Interviewer: Which surface does this 82-residue minibinder cover on its target, a Cro/CI family transcriptional regulator from Clostridium?

The target sequence is: MSSQFKKNRKNKLIDLRVKNNLSRSYVADKIGTSEDCIARIENSKQKIILDEHAVRLAKVYRVSLDDIYVASIQKSEL

The starting binder is: SYEEKFKEIFKKYKESGNPEFLELMERLKKLGVSEKEVEKKLEEMVRKIERNNKEAAEDIPPEEIFMFMLKELVRNKEEEAQ

Predicted complex (target, then binder):
């Protein structure tokens, strides 16, 4: 039927957010950005910005900055 | 200041031979990015943090911020070369 395989560009930042049981809306509000921005970062359509995003996400998810970096370049398992 | 801390971290990693640092610097060298250019780029990135949101970064070890910046620079330069 479908021969179209969609590329999975979702990264493990989604996994971190889901593990913490948080919505994109909540995370966006917590770090001072838009929900659309979170979605683009999680789908690897926008690079994560160190001071605007990565540092703040590390605090929200209670992980290291390196964990955020690694998650941003690893394929999601969800 | 982060600028002074970053100069010290750069020197420390270079002198100690930190394996991750050396591997990243070698990748940049192969792309034609000089050590001086790397230092300038890192200084630019540090100034952004100091201007924009140093309160958010104050609880993070400066070594982690340094490595994040260096990894990001390497990734950006490699993408430009494609």
């Amino acid at each position: 039927m479908s021969s179209q395989f969609k590329k999975n560009r979702k990264n493990k930042l989604i996994d971190l957010r889901v593990k913490n049981n948080l919505s994109r809306s909540y995370v966006a509000d917590k770090i001072g950005t838009s929900e659309d921005c979170i979605a683009r970062i999680e789908n690897s359509k926008q690079k994560i910005i160190l001071d605007e995003h990565a540092v703040r996400l590390a605090k929200v998810y209670r992980v290291s900055l390196d964990d955020i970096y690694v998650a941003s370049i690893q394929k999601s398992e969800l | 200041s982060y600028e002074e801390k970053f100069k010290e971290i750069f020197k420390k990693y270079k002198e100690s031979g930190n394996p991750e640092f050396l591997e990243l610097m070698e990748r940049l060298k192969k792309l034609g990015v000089s050590e001086k250019e790397v230092e300038k780029k890192l200084e630019e990135m540090v100034r952004k943090i100091e201007r924009n949101n140093k309160e958010a970064a104050e609880d993070i070890p400066p070594e982690e911020i340094f490595m994040f910046m260096l990894k990001e620079l390497v990734r950006n330069k490699e993408e430009e070369a494609q």

Designer: It covers a hydrophobic patch of loop and helix formed by target L50, A54, V55, L65 and Y69, bordered by the charged K47, D51, E52, K59 and D66. Every structure described here, and every gain, loss or unchanged result, is computed rather than measured.

Interviewer: Each design is compared with the best binder so far, the reference. What does E to Y at position 64 do?

Designer: Binder E64, in helix 4, rests against target L65 and hydrogen-bonds to its backbone. The design scores far below the starting one and has no reliable bound pose. The bulky ring may not fit there.

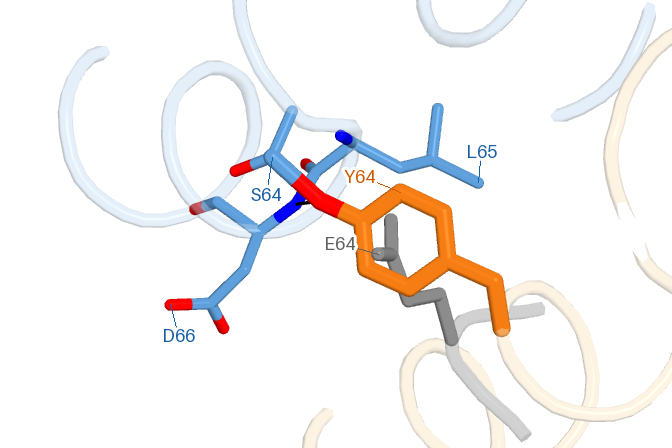
E to Y at position 64 near target S64, L65 and D66, with the old side chain gray, the new one orange and target residues blue. Throughout, dashed lines are the polar contacts of just the one model drawn; the text counts only contacts that most of the models share.

Interviewer: What about K to M at position 48 with F to L at position 68?

Designer: Binder K48, in helix 3, grazes target D51, while F68, in helix 4, nestles among target L50, A54, L65 and Y69. Predicted affinity falls sharply, and the binder cannot be placed with confidence. Leucine may underfill the patch, though either substitution could contribute.

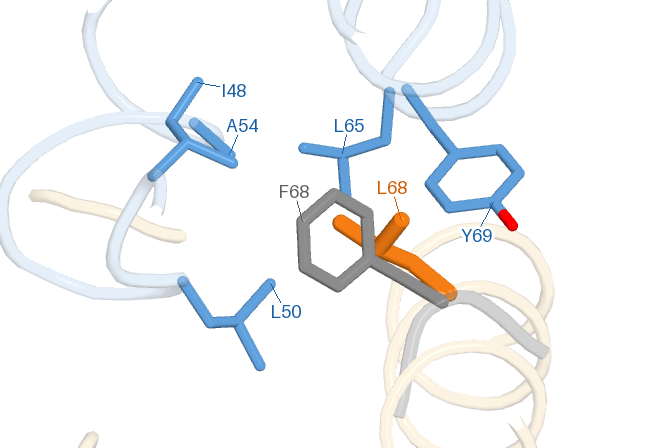
F to L at position 68 among target L50, A54, L65 and Y69.

Interviewer: And A to K at position 57 with F to I at position 68?

Designer: Binder A57, in the loop before helix 4, skims target V55, and F68 occupies the hydrophobic patch. This is a large predicted loss, with no dependable pose. Branched isoleucine probably cannot reproduce the ring's broad contact, but its effect is not isolated here.

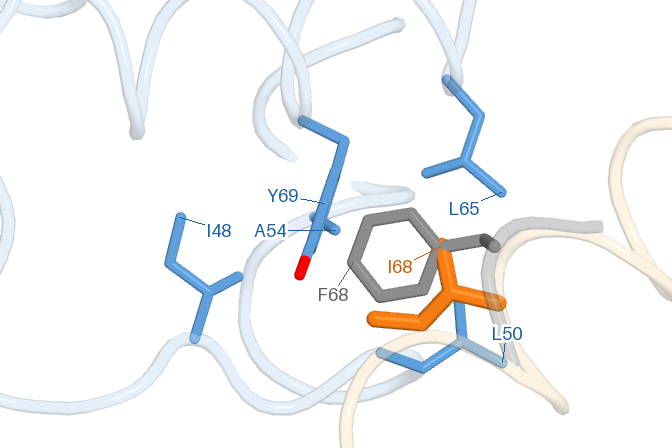
F to I at position 68 among target L50, A54, L65 and Y69.

Interviewer: How about E to K at position 3 with E to D at position 64?

Designer: Binder E3, in helix 1, has no lasting target contact, and E64 bonds to the backbone of target L65. The design is superior by the score and becomes the reference, carrying both substitutions forward. Binder K3 makes no stable contact either, and D64 only brushes target L65, so the contacts do not explain the gain.

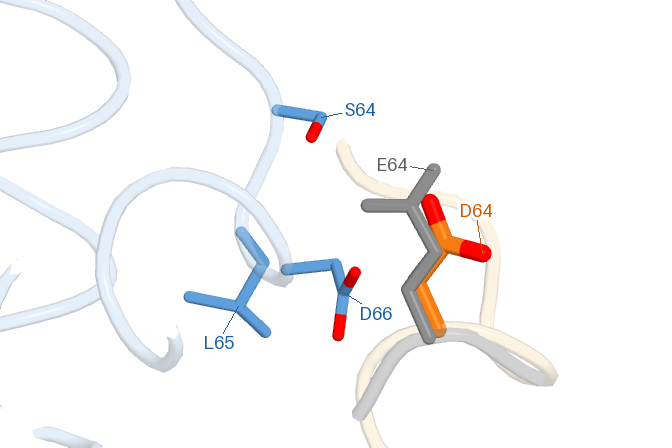
E to D at position 64 beside target S64, L65 and D66.

Interviewer: What follows from D to N at position 59 with D to A at position 64?

Designer: Binder D59, in the loop, lightly touches target K59, as D64 does target L65. Predicted affinity falls. Alanine keeps its light contact, asparagine has no steady partner, and binder A56 loses its backbone hydrogen bond to target K59. Removing negative charge may loosen the loop from that lysine.

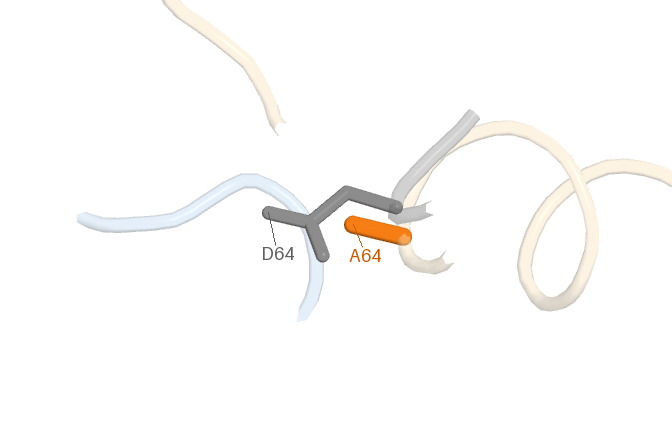
D to A at position 64, with no target residue near enough to draw.

Interviewer: And I to H at position 49 with K to Y at position 71?

Designer: Binder I49, in helix 3, lies against target L50 and D51. Binder K71, in helix 4, forms a salt bridge with target D66 and leans on Y69. The design is far inferior by the score, and its pose is uncertain. Added polarity at 49 or lost charge at 71 could be responsible.

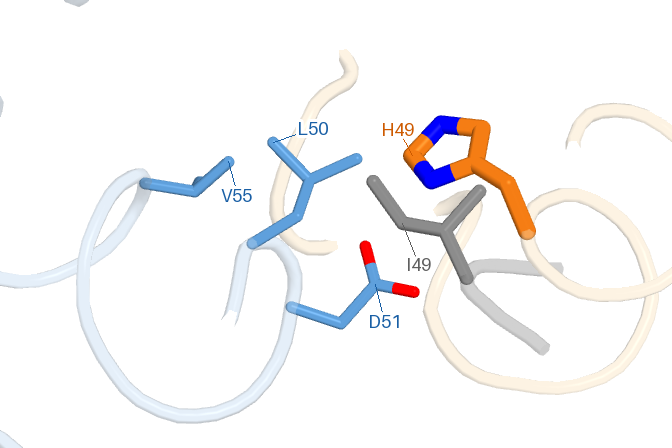
I to H at position 49 near target L50, D51 and V55.

Interviewer: What about I to L at position 60 with R to T at position 75?

Designer: Binder I60, in the loop, contacts target V55 and L65, while R75, in helix 4, skims target Y69, S72 and I73. The pair is expected to reduce affinity. Threonine gains a hydrogen bond to target Y69, but leucine retains only V55, and binder E20 now sits near target D66. Reduced packing and like-charge repulsion may outweigh the new bond.

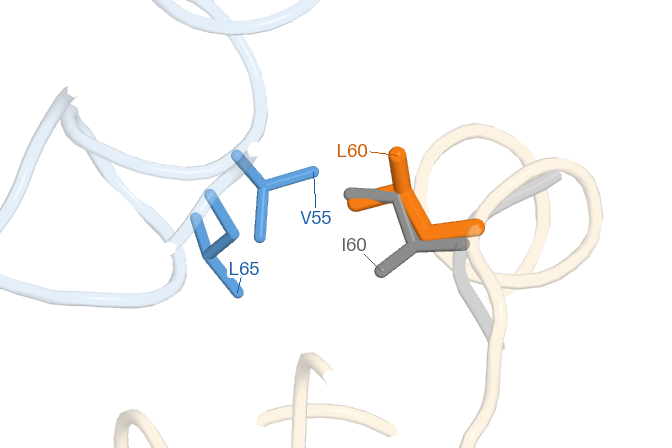
I to L at position 60 beside target V55 and L65.

Interviewer: How does D to A at position 59 fare with F to L at position 68?

Designer: Binder D59 grazes target K59, and F68 spans the patch from target L50 to Y69. The design scores far below the reference, without a trustworthy pose. Both designs with leucine at 68 fare alike, which suggests the missing ring is the cause.

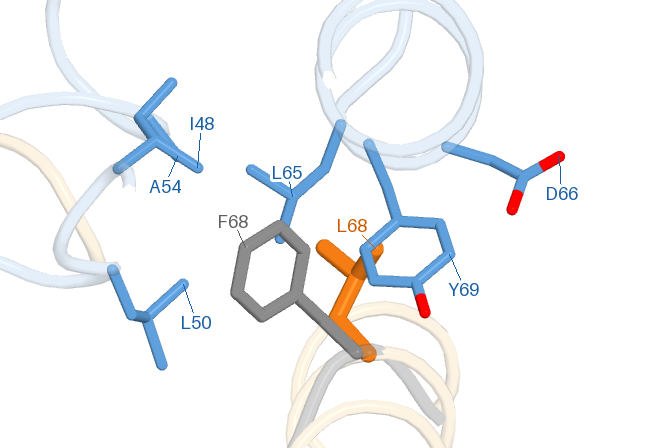
F to L at position 68, overlaid on the reference pose, with target L50, A54, L65 and Y69.

Interviewer: And N to H at position 52 with E to D at position 72?

Designer: Binder N52, in helix 3, brushes target D51, and E72, in helix 4, brushes target I48. Predicted affinity is essentially unchanged, and the reference stays. Neither new residue holds a contact, so those light touches probably contribute little here.

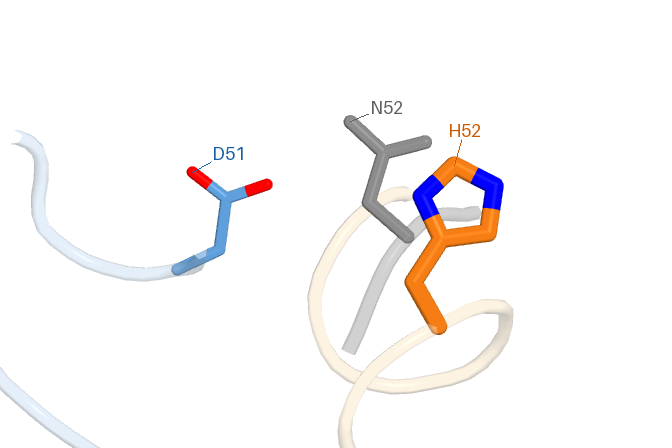
N to H at position 52 near target D51.

Interviewer: What about D to Q at position 59 with F to I at position 68?

Designer: Binder D59 again just reaches target K59, while F68 sits in the hydrophobic patch. Predicted affinity falls steeply, and no convincing pose emerges. The ring's removal is the likelier cause, given the earlier designs that replace it.

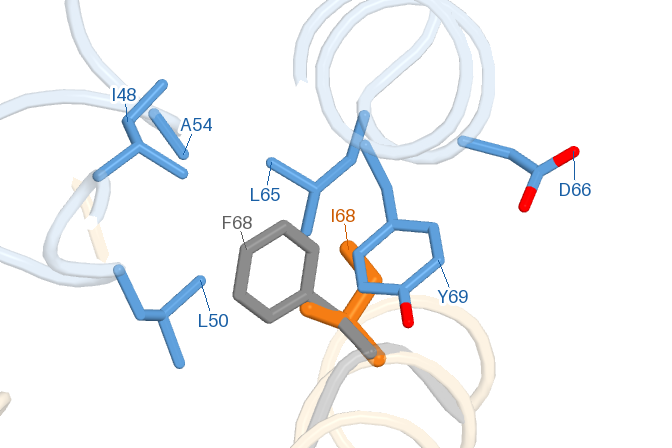
F to I at position 68, overlaid on the reference pose, with target L50, A54, L65 and Y69.

Interviewer: What does E to L at position 55 do alone?

Designer: Binder E55, in the loop, makes only glancing contact with target K59. The substitution is expected to enhance affinity, and this design becomes the reference. Leucine settles against target D51, while neighbouring binder K54 gains contact with D51 and a salt bridge to target E52. Removing a negative charge plausibly lets the loop approach this acidic edge.

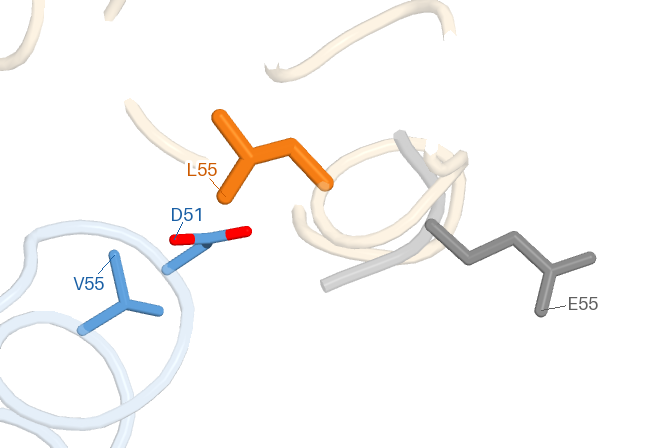
E to L at position 55 near target D51 and V55, with the old binder overlaid on the new pose.

Interviewer: And K to L at position 71 with N to F at position 76?

Designer: Binder K71 pairs with target D66 and meets Y69 through packing and a backbone hydrogen bond. Binder N76, in helix 4, hydrogen-bonds to target K47. The predicted loss is large, with no reliable pose. Presumably these hydrophobic side chains cannot replace the polar links to the charged rim.

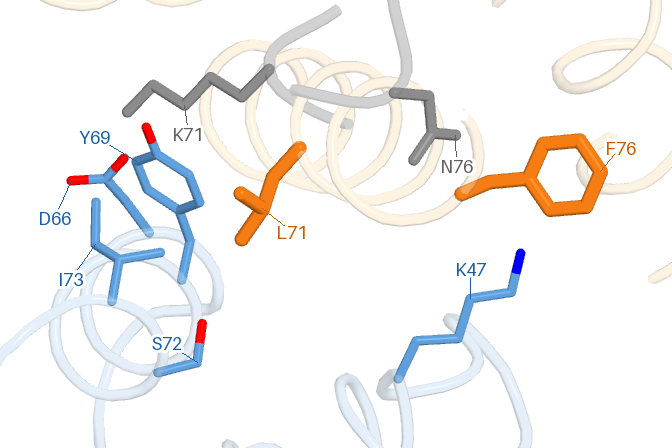
K to L at position 71 and N to F at position 76, with target K47, D66 and Y69.

Interviewer: How about I to F at position 49 with N to K at position 76?

Designer: Binder I49 rests on target L50 and D51, and N76 bonds to target K47. The design scores below the reference. Phenylalanine keeps only target L50, and lysine finds no stable partner. Binder K54 loses target D51 and E52, and binder E79 loses its salt bridge to target K47, suggesting a disturbance at both sites.

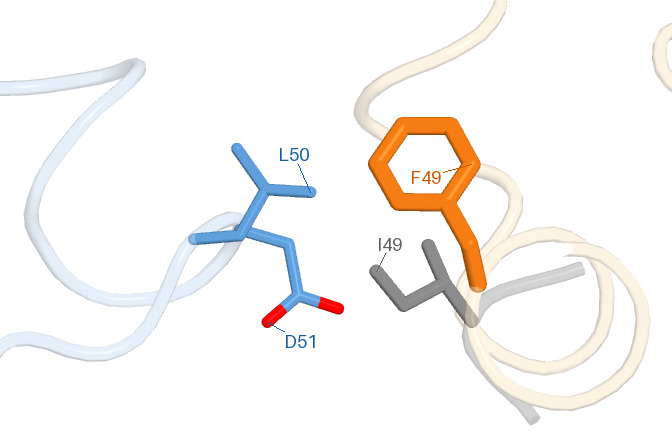
I to F at position 49 beside target L50 and D51.

Interviewer: And N to K at position 76 by itself?

Designer: Binder N76 starts with the same hydrogen bond to target K47. Predicted affinity falls. The bond disappears with nothing in its place, probably because lysine cannot accept a hydrogen bond from another lysine and carries the same charge.

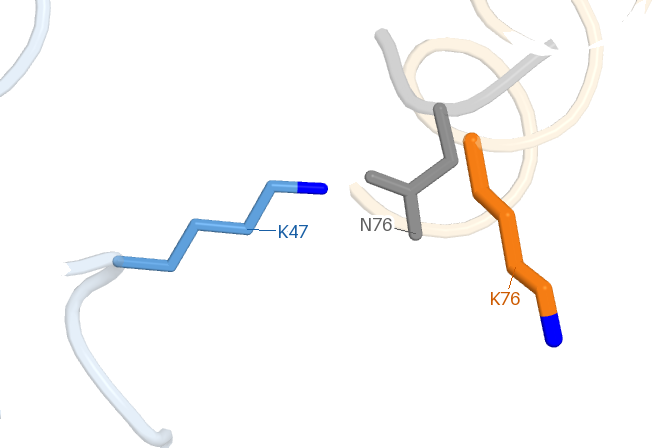
N to K at position 76 near target K47.

Interviewer: What about K to W at position 54 with E to W at position 58?

Designer: In the binder loop, K54 touches target D51 and pairs with E52, while E58 lies against target V55. The design is inferior by the score. Binder W58 contacts target V55, R56 and K59, with a backbone hydrogen bond to K59. Binder W54 keeps target D51, but the salt bridge goes, and binder L55 loses D51. The added contacts apparently do not repay those losses.

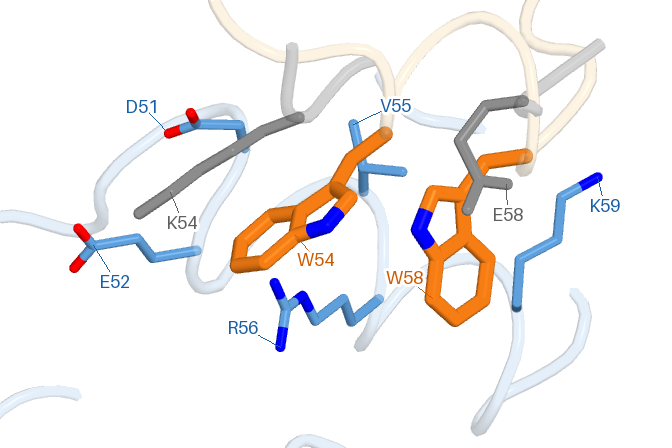
K to W at position 54 and E to W at position 58, with target D51, E52, V55, R56 and K59.

Interviewer: What does F to I at position 68 do alone?

Designer: Binder F68 still contacts target L50, A54, L65 and Y69. The design scores far below the reference and cannot be placed confidently. This substitution alone suffices for a large predicted loss, suggesting that the patch needs the ring's size and shape as well as its hydrophobicity.

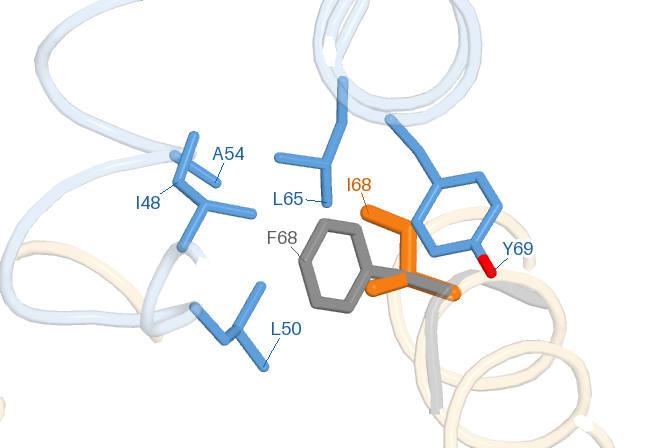
F to I at position 68, overlaid on the reference pose, with target I48, L50, A54, L65 and Y69.

Interviewer: And K to V at position 71 with R to M at position 75?

Designer: Binder K71 engages target D66 and Y69, while R75 rests on target I73, near the like-charged K47. Predicted affinity falls sharply, leaving no dependable pose. Any relief of repulsion seems outweighed, perhaps by losing the salt bridge, although position 71 never changes alone.

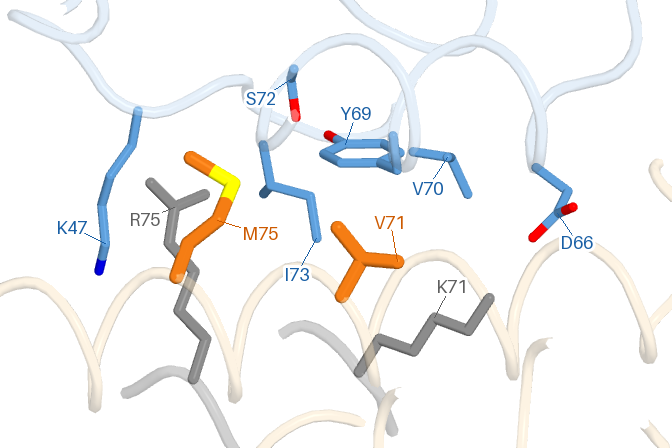
K to V at position 71 and R to M at position 75, with target K47, D66, Y69 and I73.

Interviewer: How about D to L at position 64 with F to V at position 68?

Designer: In this reference, binder D64 lies against target L65, which F68 also contacts within the patch. The result is a large predicted loss and an uncertain pose. Valine is probably too small to replace the ring, and leucine's share is unknown.

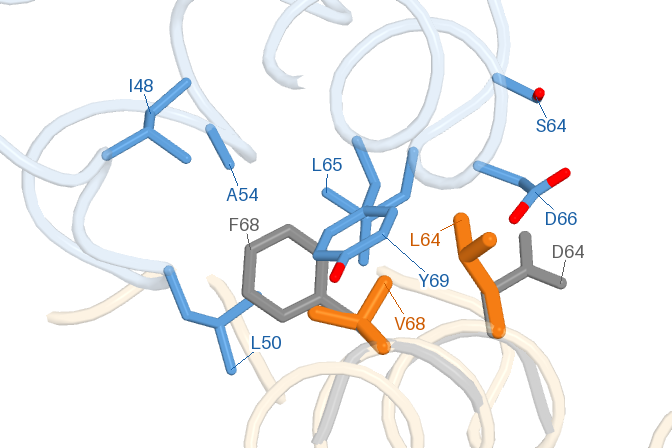
D to L at position 64 and F to V at position 68, overlaid on the reference pose, with target L50, A54, L65 and Y69.

Interviewer: And K to R at position 48 with I to V at position 60?

Designer: Binder K48 now has no lasting target contact, and I60 touches target V55. Predicted affinity rises, and both substitutions are kept. Arginine has no steady partner, valine retains target V55, and binder L55 now reaches V55 too. The smaller valine may let the loop settle, but neither substitution can be credited alone.

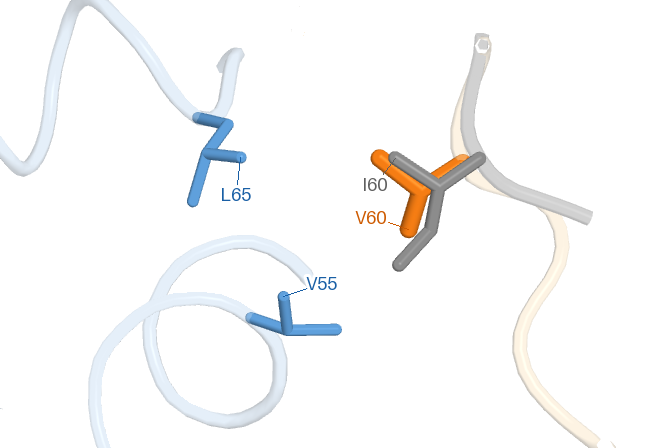
I to V at position 60 beside target V55 and L65.

Interviewer: Which design is best overall?

Designer: That one, which scores far above the start and has a confidently predicted interface. It carries E to K at position 3, K to R at position 48, E to L at position 55, I to V at position 60 and E to D at position 64.

Its sequence is: SYKEKFKEIFKKYKESGNPEFLELMERLKKLGVSEKEVEKKLEEMVRRIERNNKLAAEDVPPEDIFMFMLKELVRNKEEEAQ

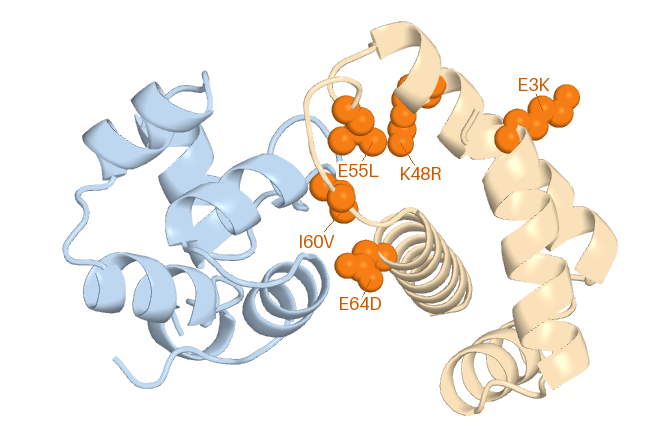
The final complex, with the target pale blue, the binder pale orange and the substituted side chains as orange spheres.

Interviewer: What does this target want from a binder?

Designer: The predictions favor phenylalanine at binder position 68 against target L50, A54, L65 and Y69, with binder I49 and M69 also covering L50. In the binder loop, they favor leucine at 55, the only gain traced to a single substitution, with a compact valine at 60 joining it on target V55.

Around the rim, they favor complementary polar partners: binder K71 for target D66, binder K54 for target E52, and binder N76 and E79 for target K47. A short aspartate at binder position 64 is accommodated beside target L65.

They argue against aliphatic replacements at binder position 68, tyrosine at 64 and lysine at 76. On the weaker evidence of paired substitutions, they also discourage replacing binder I49 or K71, or putting tryptophans at 54 and 58.